The target is an acyl carrier protein from Nostocaceae, and the binder is a nanobody (VHH). Each chain is numbered sequentially from its first residue.

Target sequence: MLAPVHEILAKLGAMNLSDRQAALISYLQEQIAQTLGINTWQLDIQQPLNYMGIDSLIAVKLRNRLRTDLKVDIAAVKFMEDSSITGLATQISEQLTAMTSVSQIPNWDEQELAQTNLSQQEWLEGEL

Starting nanobody: QVQLVESGGGLVRTGGSLRLSCAASGSNNYIIIAKWYRQAPGLQREWIATIFSYGRTDYASSVEGRFTGSRENEETVYLYLNNLEPEDTAVYYCEVLILKTLESYWGQGTQVTVSS

In silico complex, binder last:
């Protein structure tokens, strides 16, 4: 059974940044290794992606997988540049934070809470 | 469904060694992060080691140089306890974060007892 994307995003958003980074690294290792037909421990997470034999077709598959699984948009060329799995995970994590911040952009709820909670601002992580 | 199986505890003399095991049973239970904790009687649970899927390991200063974490495969991690001292006596727990669920699971704990 496939987990809904919003449930996945909620779980990643609830993780501390270190754990989220590790989850994204593991996800990328799995997707890249699976697509290349190699084992995950054969991938050096610090090595530039352009040394891993990712061609343009594979790069598009990986970009599309990220759009499907995580709703993040990473240009396919990024999988063929000198960034690493770790660097790509950071970029994805930043996009996820931006998506959460847009979903958390103050509306009546946060503005109202700020107005009524005189000395303390409380930022809600939740649905819009 | 993910079930976590811990093993490897026991009674050893000072200076002895043990290997603790933490395995996620079932299919396709890729461990993203395994964390080891211990709790001695009357004390708070103490983080001692973190093992990442990509091979990095971090240790608390209290055990660095004596304990070694390793990953056997995607579903199993070990903690090697070397040069054990009576102060290492505790219940040892693993907590694992699983990729397919993005949730953490705890083992039941395994007792390590180090005699003089």
């Amino acid at each position: 059974m496939l987990a809904p994307v919003h449930e996945i995003l909620a779980k990643l958003g609830a993780m501390n940044l270190s754990d989220r980074q590790a989850a994204l690294i593991s996800y990328l290792q799995e997707q890249i290794a699976q697509t290349l037909g190699i084992n995950t421990w054969q991938l050096d997470i610090q090595q530039p992606l352009n040394y891993m034999g990712i061609d343009s077709l594979i790069a598009v598959k990986l970009r599309n997988r990220l759009r499907t699984d995580l709703k993040v948009d990473i240009a396919a060329v990024k999988f063929m540049e000198d960034s690493s799995i770790t660097g790509l995970a950071t970029q994805i994590s930043e996009q996820l934070t931006a998506m959460t911040s847009v979903s958390q952009i103050p509306n009546w709820d946060e503005q109202e809470l700020a107005q009524t909670n005189l000395s303390q601002q409380e930022w809600l992580e939740g649905e819009l | 469904q993910v079930q976590l199986v811990e093993s490897g505890g026991g009674l050893v003399r000072t200076g002895g060694s043990l290997r603790l095991s933490c395995a996620a049973s079932g299919s396709n239970n890729y461990i993203i992060i395994a964390k080891w904790y211990r709790q001695a009687p009357g004390l708070q649970r103490e983080w001692i080691a973190t093992i990442f899927s990509y091979g990095r390991t971090d240790y608390a200063s209290s055990v660095e140089g004596r304990f070694t974490g390793s990953r056997e495969n995607e579903e199993t991690v070990y903690l090697y306890l070397n040069n054990l001292e009576p102060e290492d006596t505790a219940v040892y727990y693993c907590e694992v974060l699983i990729l397919k669920t993005l949730e953490s699971y705890w083992g039941q704990g395994t007792q390590v007892t180090v005699s003089s």

All the structures and binding results described here were computed by a model; none was measured in an experiment.

The first round tested I32M in CDR1. It was predicted to bind far worse than the starting design, so I32 stayed. In the parent, I32 lay against A22, A23 and S26 of the target. M32 kept A23 and S26, reached Y27, and made a hydrogen bond to S26 through its own backbone, but it gave up A22. Over in CDR3, L102 lost its contacts with K11, L12 and M15. Methionine is longer and more flexible than isoleucine, and it may have fitted this spot less well, at the expense of the neighboring loop.

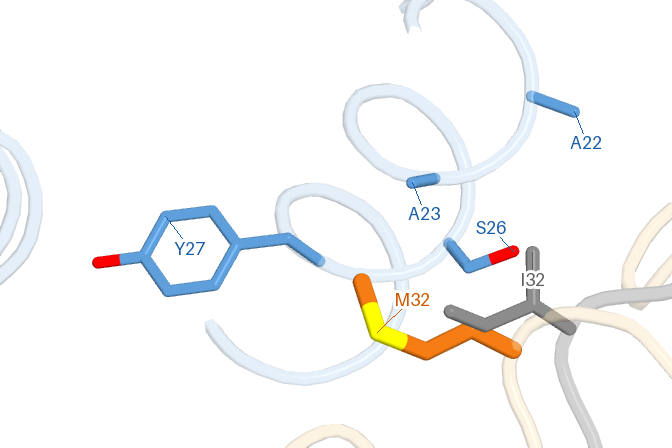
Close-up of I32M, with the old side chain in gray, the new one in orange and target residues A22, A23, S26 and Y27 in blue. In every panel, a dashed line is a polar contact in that particular model; the discussion ignores those that don't recur across predictions.

Next came S53G/L97K/L99I, one change in CDR2 and two in CDR3. The trio underperformed the parent in silico by a wide margin and was dropped. S53 had hydrogen-bonded to S26 of the target, and G53, with no side chain, held nothing steadily. K97 still rested on M15 as L97 had, and I99 kept Y27 while adding S26. I32 also lost A22. The missing hydrogen bond is the clearest deficit, though the three changes were never separated.

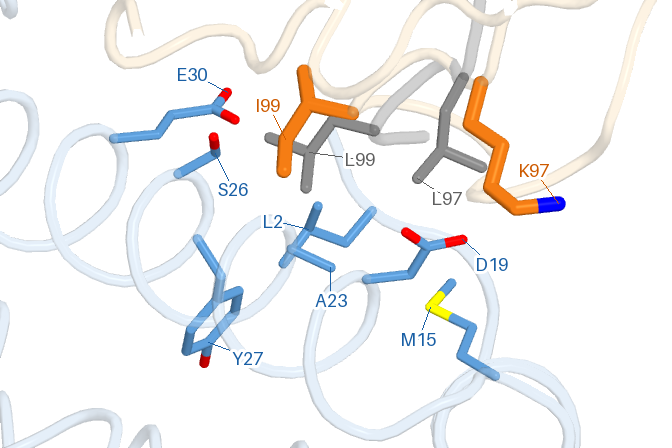
Close-up of L99I and L97K, drawn with target residues including M15, S26, Y27 and E30.

Y30R, in CDR1, was the third round. It came out ahead in the prediction and became the new parent. Y30 had only leaned on S26 of the target. R30 formed a salt bridge with E30 and lay along T40, while L99 in CDR3 picked up a contact with W123. The likely reason is charge: an arginine facing a glutamate gains an attraction that tyrosine cannot offer.

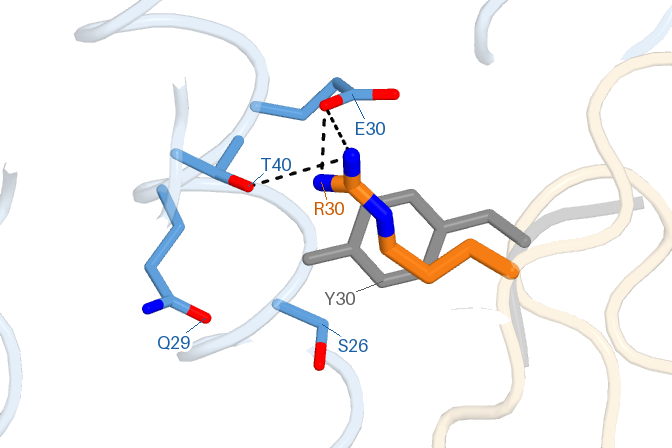
Close-up of Y30R beside target residues S26, Q29, E30 and T40.

With R30 in place, the fourth round combined F52Y/L99F/K100I. This set was predicted to diminish binding, and the parent was kept. Y52 held A22 but lost S18. F99 stayed on S26 and Y27 and gained E30, yet it gave up W123, L124 and the backbone hydrogen bond that L99 had made to W123. K100 had rested against E122 of the target, whereas I100 touched nothing steadily. Swapping a positive lysine for a greasy isoleucine next to a glutamate may have hurt, but no single change can be blamed.

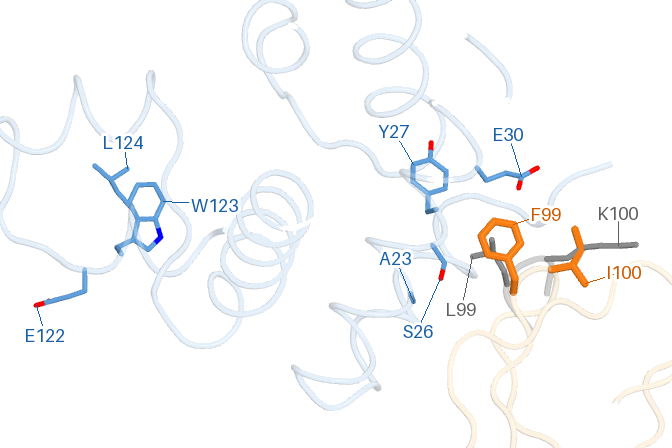
Close-up of L99F and K100I, with target residues S26, Y27, E122, W123 and L124 among those drawn.

R30L/S53G/Y54N followed, spanning CDR1 and CDR2. Together they were predicted to be strongly deleterious, and none was carried forward. In the parent, R30 paired with E30 and touched T40, S53 hydrogen-bonded to S26, and Y54 covered A22, I25 and I45. With all three replaced, the model no longer settled on a reliable placement for the binder, so no new contacts can be read. The set removed a charge, a small polar group and an aromatic ring at once, which plausibly left too little to hold the loops in place.

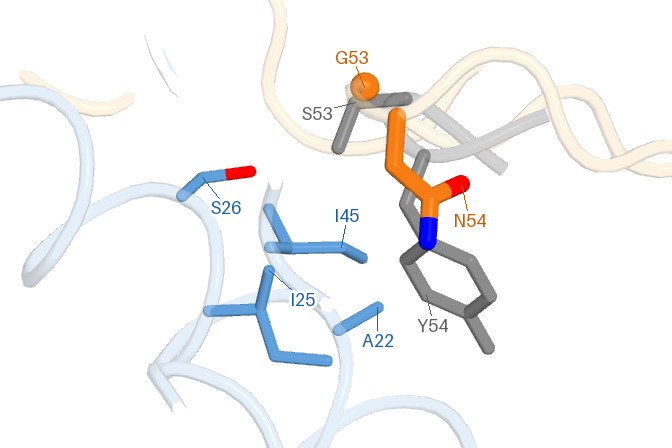
Close-up of Y54N and S53G near target residues A22, I25, S26 and I45.

The sixth round isolated CDR2 position 54 with Y54D. The variant was predicted to bind worse than the parent, which kept its tyrosine. Y54 had spread over A22, I25 and I45 of the target; D54 held only I45, and nearby F52 lost S18. A small, negatively charged side chain is a poor match for a largely greasy patch, which probably accounts for the drop.

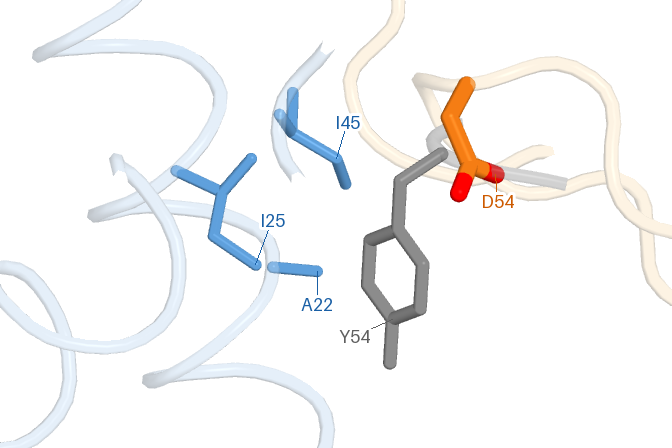
Close-up of Y54D against target residues A22, I25 and I45.

In CDR3, T101D was tried alone. It was predicted to be neutral, and the parent kept T101. The contact at this position explains why little changed: T101 met K11 of the target through a hydrogen bond from its backbone, and D101 made the same one. Elsewhere, L102 gained I8 while L99 lost W123.

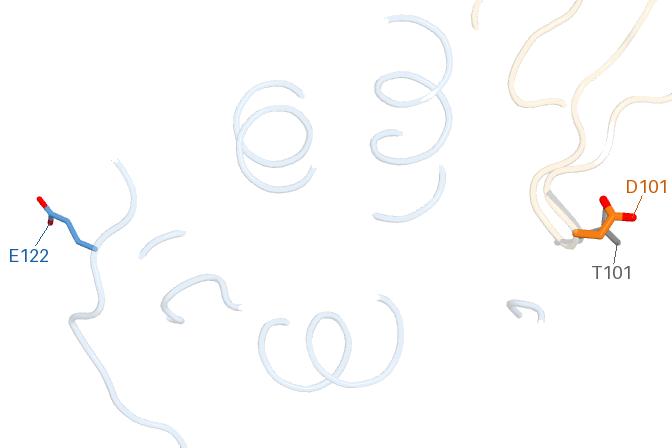
Close-up of T101D, drawn with target residue E122.

I33Y/L99V/K100R then changed one CDR1 and two CDR3 positions. The combination came out far behind in the prediction and was discarded. I33 had rested on D19 and A22; Y33 hydrogen-bonded to D19 but lost A22. V99 made only faint contact with S26 and E30, where L99 had covered S26, Y27, W123 and L124. R100 left E122 for a weak touch on M1 and L2. The whole binder also shifted on the target. Valine's smaller side chain may have left position 99 underfilled, but the shift makes it impossible to assign the loss to one change.

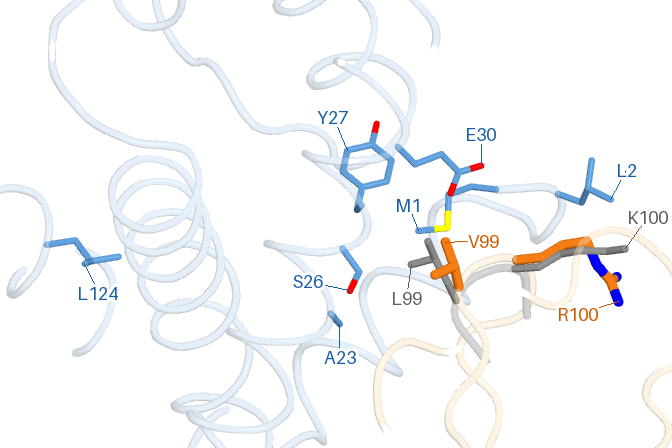
Close-up of L99V and K100R, with target residues M1, L2, S26, Y27 and E30 among those shown.

The ninth round brought back T101D and F52Y, now alongside I32V. I32V/F52Y/T101D was predicted to boost binding, and all three changes entered the new parent. V32 kept A22 and A23, Y52 kept S18 and A22, and D101 kept its backbone hydrogen bond to K11. Around them, L102 gained I8 and the backbone of K100 bonded to that of L2, while L99 lost W123. The contacts at the changed positions were essentially the same, so they do not explain the gain, and it cannot be credited to any one of the three.

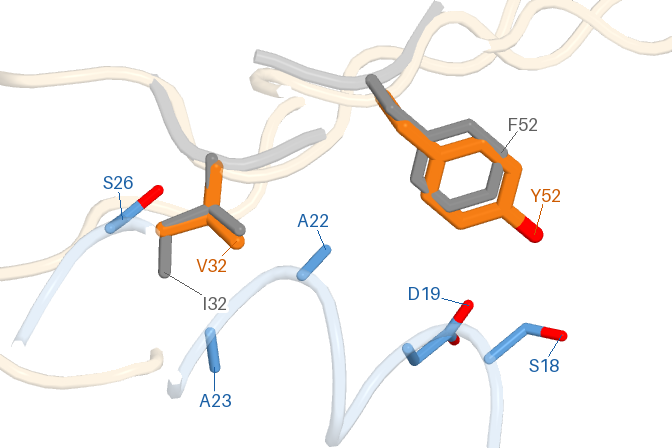
Close-up of I32V and F52Y over target residues S18, D19, A22, A23 and S26.

L99R put a positive charge in CDR3. It underperformed the new parent in silico, and L99 remained. L99 had covered S26, Y27 and E30 of the target. R99 kept S26 and formed a salt bridge with E30, but lost Y27. The hydrogen bond from S53 to S26 and the backbone link between K100 and L2 also disappeared. Since R30 already served E30, a second arginine there probably added little to offset the lost contact with an aromatic residue.

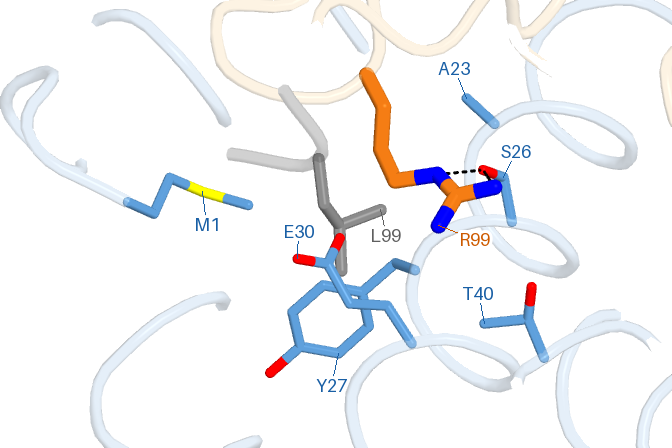
Close-up of L99R beside target residues including S26, Y27, E30 and T40.

L102W came next, also in CDR3. It was predicted to bind worse, leaving the parent unchanged. L102 had nestled among I8, K11, L12 and M15. W102 held I8 and L12 but traded K11 and M15 for A23 and Y27, and K100 lost its backbone bond to L2. Tryptophan is much bulkier than leucine, so it may have been too large for this pocket.

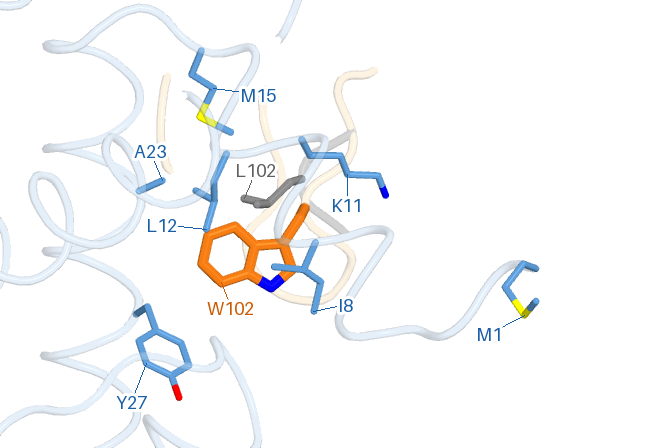
Close-up of L102W among target residues I8, K11, L12, M15, A23 and Y27.

The twelfth round was I33V/A34S/S53N, two changes in CDR1 and one in CDR2. The outcome was predicted to be about level with the parent, so none was adopted. V33 kept D19 but lost A22, and position 34 touched nothing steadily before or after. N53 kept the hydrogen bond to S26, used its side chain for another to the backbone of A22, and also rested against A22. Y52 lost A22, and the K100 link to L2 broke. The extra polar contacts at N53 may have been offset by losses elsewhere.

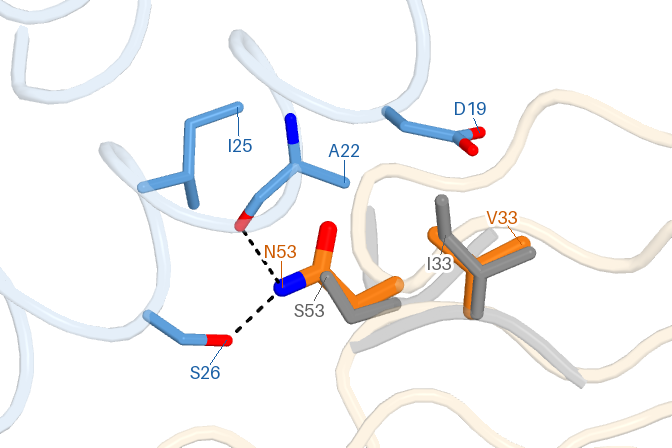
Close-up of S53N and I33V near target residues D19, A22, I25 and S26, with the old binder laid onto the new pose.

L102Y revisited the CDR3 leucine with a different aromatic. It was predicted to diminish binding sharply, and L102 stayed. Y102 kept I8, K11 and L12 and gained A23, but lost M15; the backbone bond between K100 and L2 went too. As with tryptophan, a larger ring in place of leucine cost the contact with M15, suggesting that size is the problem here.

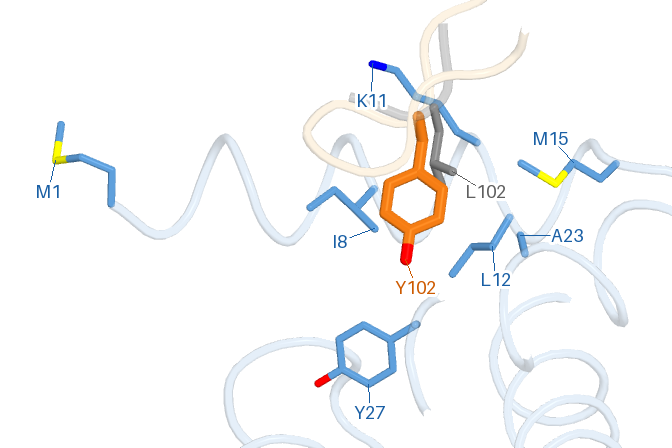
Close-up of L102Y with target residues I8, K11, L12, M15 and A23 among those drawn.

Y54I/L99F/D101W then altered CDR2 and CDR3 together. The result fell far behind the parent in the prediction, and all three changes were dropped. I54 kept I25 and I45 but lost A22. F99 held the same S26, Y27 and E30 as L99. W101 retained the backbone hydrogen bond to K11 and added M1, while Y52 gained a hydrogen bond to D19 and K100 lost L2. These modest shifts do not account for so large a drop.

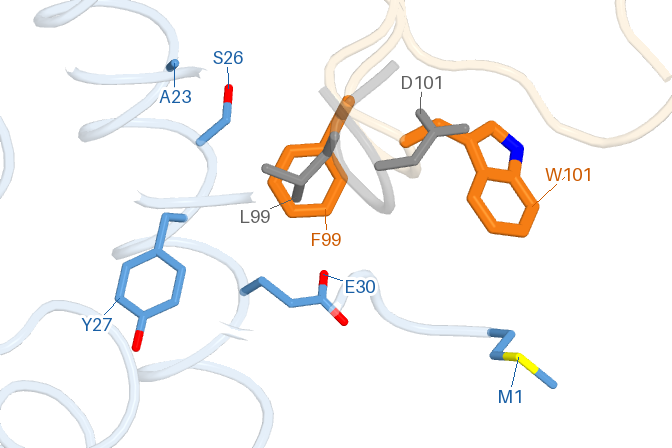
Close-up of L99F and D101W around target residues M1, A23, S26, Y27 and E30.

The fifteenth round, Y52F/S53N/L99Y, restored phenylalanine at 52 and changed its CDR2 neighbor along with CDR3 position 99. It outperformed the parent in silico, and the three changes became part of the new one. F52 kept S18 but not A22. N53 held S26, bonded through its side chain to the backbone of A22, and lay against A22 and I25. Y99 kept S26, Y27 and E30 and added V5. Elsewhere, R56 gained a hydrogen bond to S18 and E74, in the framework, settled on W41, while K35 lost its salt bridge with D19 and K100 its bond to L2. Asparagine's extra polar reach and tyrosine's larger ring are plausible contributors, but the changes were not tested separately.

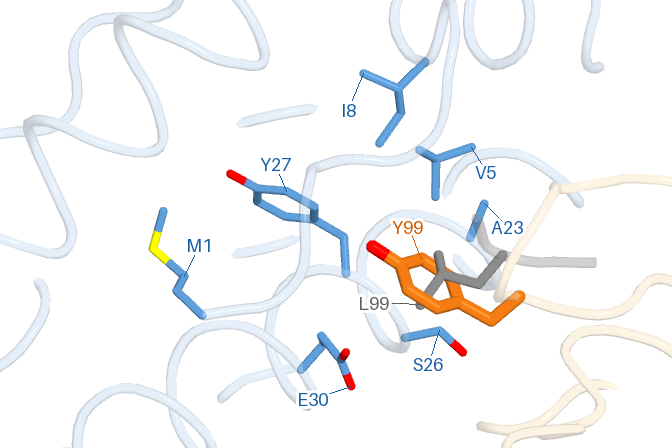
Close-up of L99Y beside target residues including V5, S26, Y27 and E30.

From this parent, R30D/I33L/Y54F was tried. It was predicted to be deleterious, and the parent stood. R30 had by now hydrogen-bonded to Q29 and to the backbone of S26, besides pairing with E30 and touching T40. D30 kept only a faint contact with T40. L33 lost A22, while F54 held Q21, A22 and I25 just as Y54 had. K35 regained its salt bridge with D19, but E74 lost W41, and Y99 and L102 both lost V5. Putting a negative charge near E30 is the likeliest fault, though the set does not prove it.

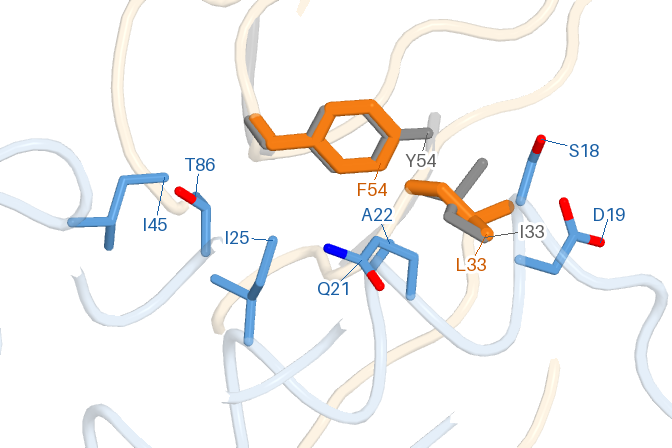
Close-up of Y54F and I33L over target residues including D19, Q21, A22, I25 and I45.

N53V tested the CDR2 asparagine on its own. The variant was predicted to bind far worse, and N53 was retained. V53 still touched A22 but lost I25 and both hydrogen bonds, to S26 and to the backbone of A22. R30 lost Q29 and T40. K35 recovered D19, Y54 regained I45 in place of Q21, and L97 reached M15, yet these gains did not compensate. Valine's side chain cannot hydrogen-bond, which fits the size of the fall.

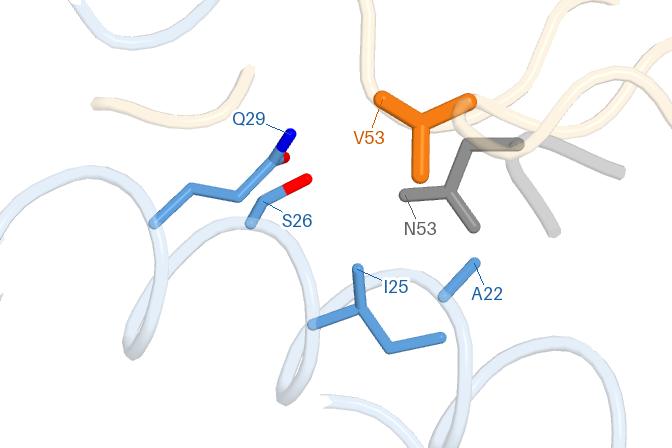
Close-up of N53V with target residues A22, I25, S26 and Q29.

R30Q/Y54I/K100R touched CDR1, CDR2 and CDR3 at once. It came out far behind in the prediction, and the parent was kept. Q30 hydrogen-bonded to S26 but lost E30, Q29 and T40. I54 held I25 and swapped Q21 and A22 for I45. R100 lay on L2 and bonded to it backbone to backbone, and the binder shifted on the target. K35 again paired with D19 without rescuing the design. Losing the charge at position 30 probably mattered, but the shift and the companion changes blur the cause.

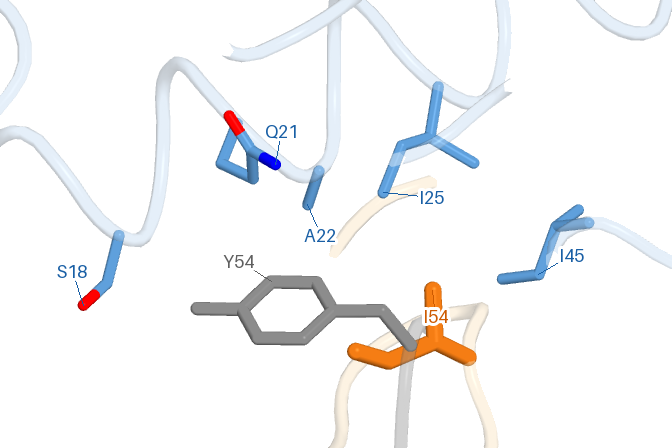
Close-up of Y54I near target residues S18, Q21, A22, I25 and I45.

The best design overall was therefore the one from the Y52F/S53N/L99Y round. It differs from the start by Y30R, I32V, S53N, L99Y and T101D, and is predicted to bind far better than the starting nanobody.

Final design: QVQLVESGGGLVRTGGSLRLSCAASGSNNRIVIAKWYRQAPGLQREWIATIFNYGRTDYASSVEGRFTGSRENEETVYLYLNNLEPEDTAVYYCEVLIYKDLESYWGQGTQVTVSS

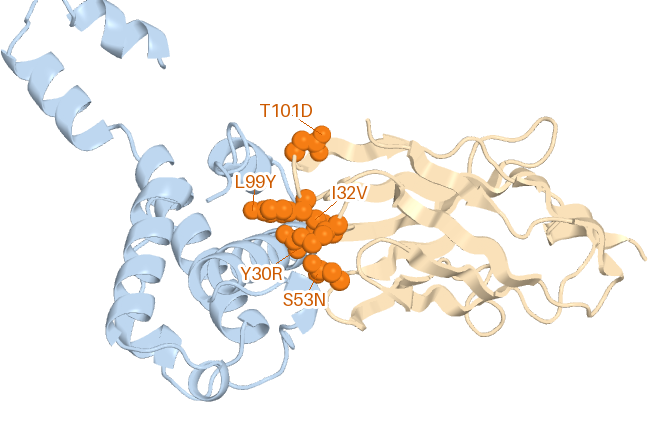
The whole final complex, with the target in pale blue, the binder in pale orange and the side chains that differ from the start shown as orange spheres.

What this target wants, as far as the predictions go, is a binder that combines a few well-placed polar groups with snug greasy contacts. At position 30 they favor arginine, which can pair with the target's E30. It beat tyrosine on its own, and sets that replaced it with leucine, aspartate or glutamine all did worse, though always with other changes present.

Position 53 favors a side chain that can hydrogen-bond to S26 and the backbone of A22. Asparagine suits this well, and valine alone was costly. Glycine appeared only in losing sets. Next to it, position 54 favors tyrosine over A22 and I25. Aspartate alone was worse, while asparagine, isoleucine and phenylalanine were never tested apart from other changes. Position 52 accepted either phenylalanine or tyrosine in improved designs, so no preference can be drawn.

In CDR1, a compact branched residue at 32 seems to suit A22 and A23: valine was part of an improved set, and methionine alone was much worse. Keeping isoleucine at 33 is the safer choice, since tyrosine and leucine came only in losing sets and a set with valine was neutral.

In CDR3, leucine at 102 is the clearest requirement, because both larger aromatics did worse there. Position 99 favors a greasy or aromatic residue near S26 and Y27. Tyrosine was in the best design, and arginine alone was a step back. Position 101 meets K11 through its backbone, so threonine and aspartate were interchangeable when compared directly. Nearby, E103 pairs with K11 in both the first and best designs, a sensible contact to keep though it was never tested. The salt bridge between K35 and D19 looks dispensable, as the best design lacks it.

The predictions therefore advise against removing the positive charge at 30, losing the hydrogen bonds at 53, placing a negative charge at 54, or crowding 102 with a large ring.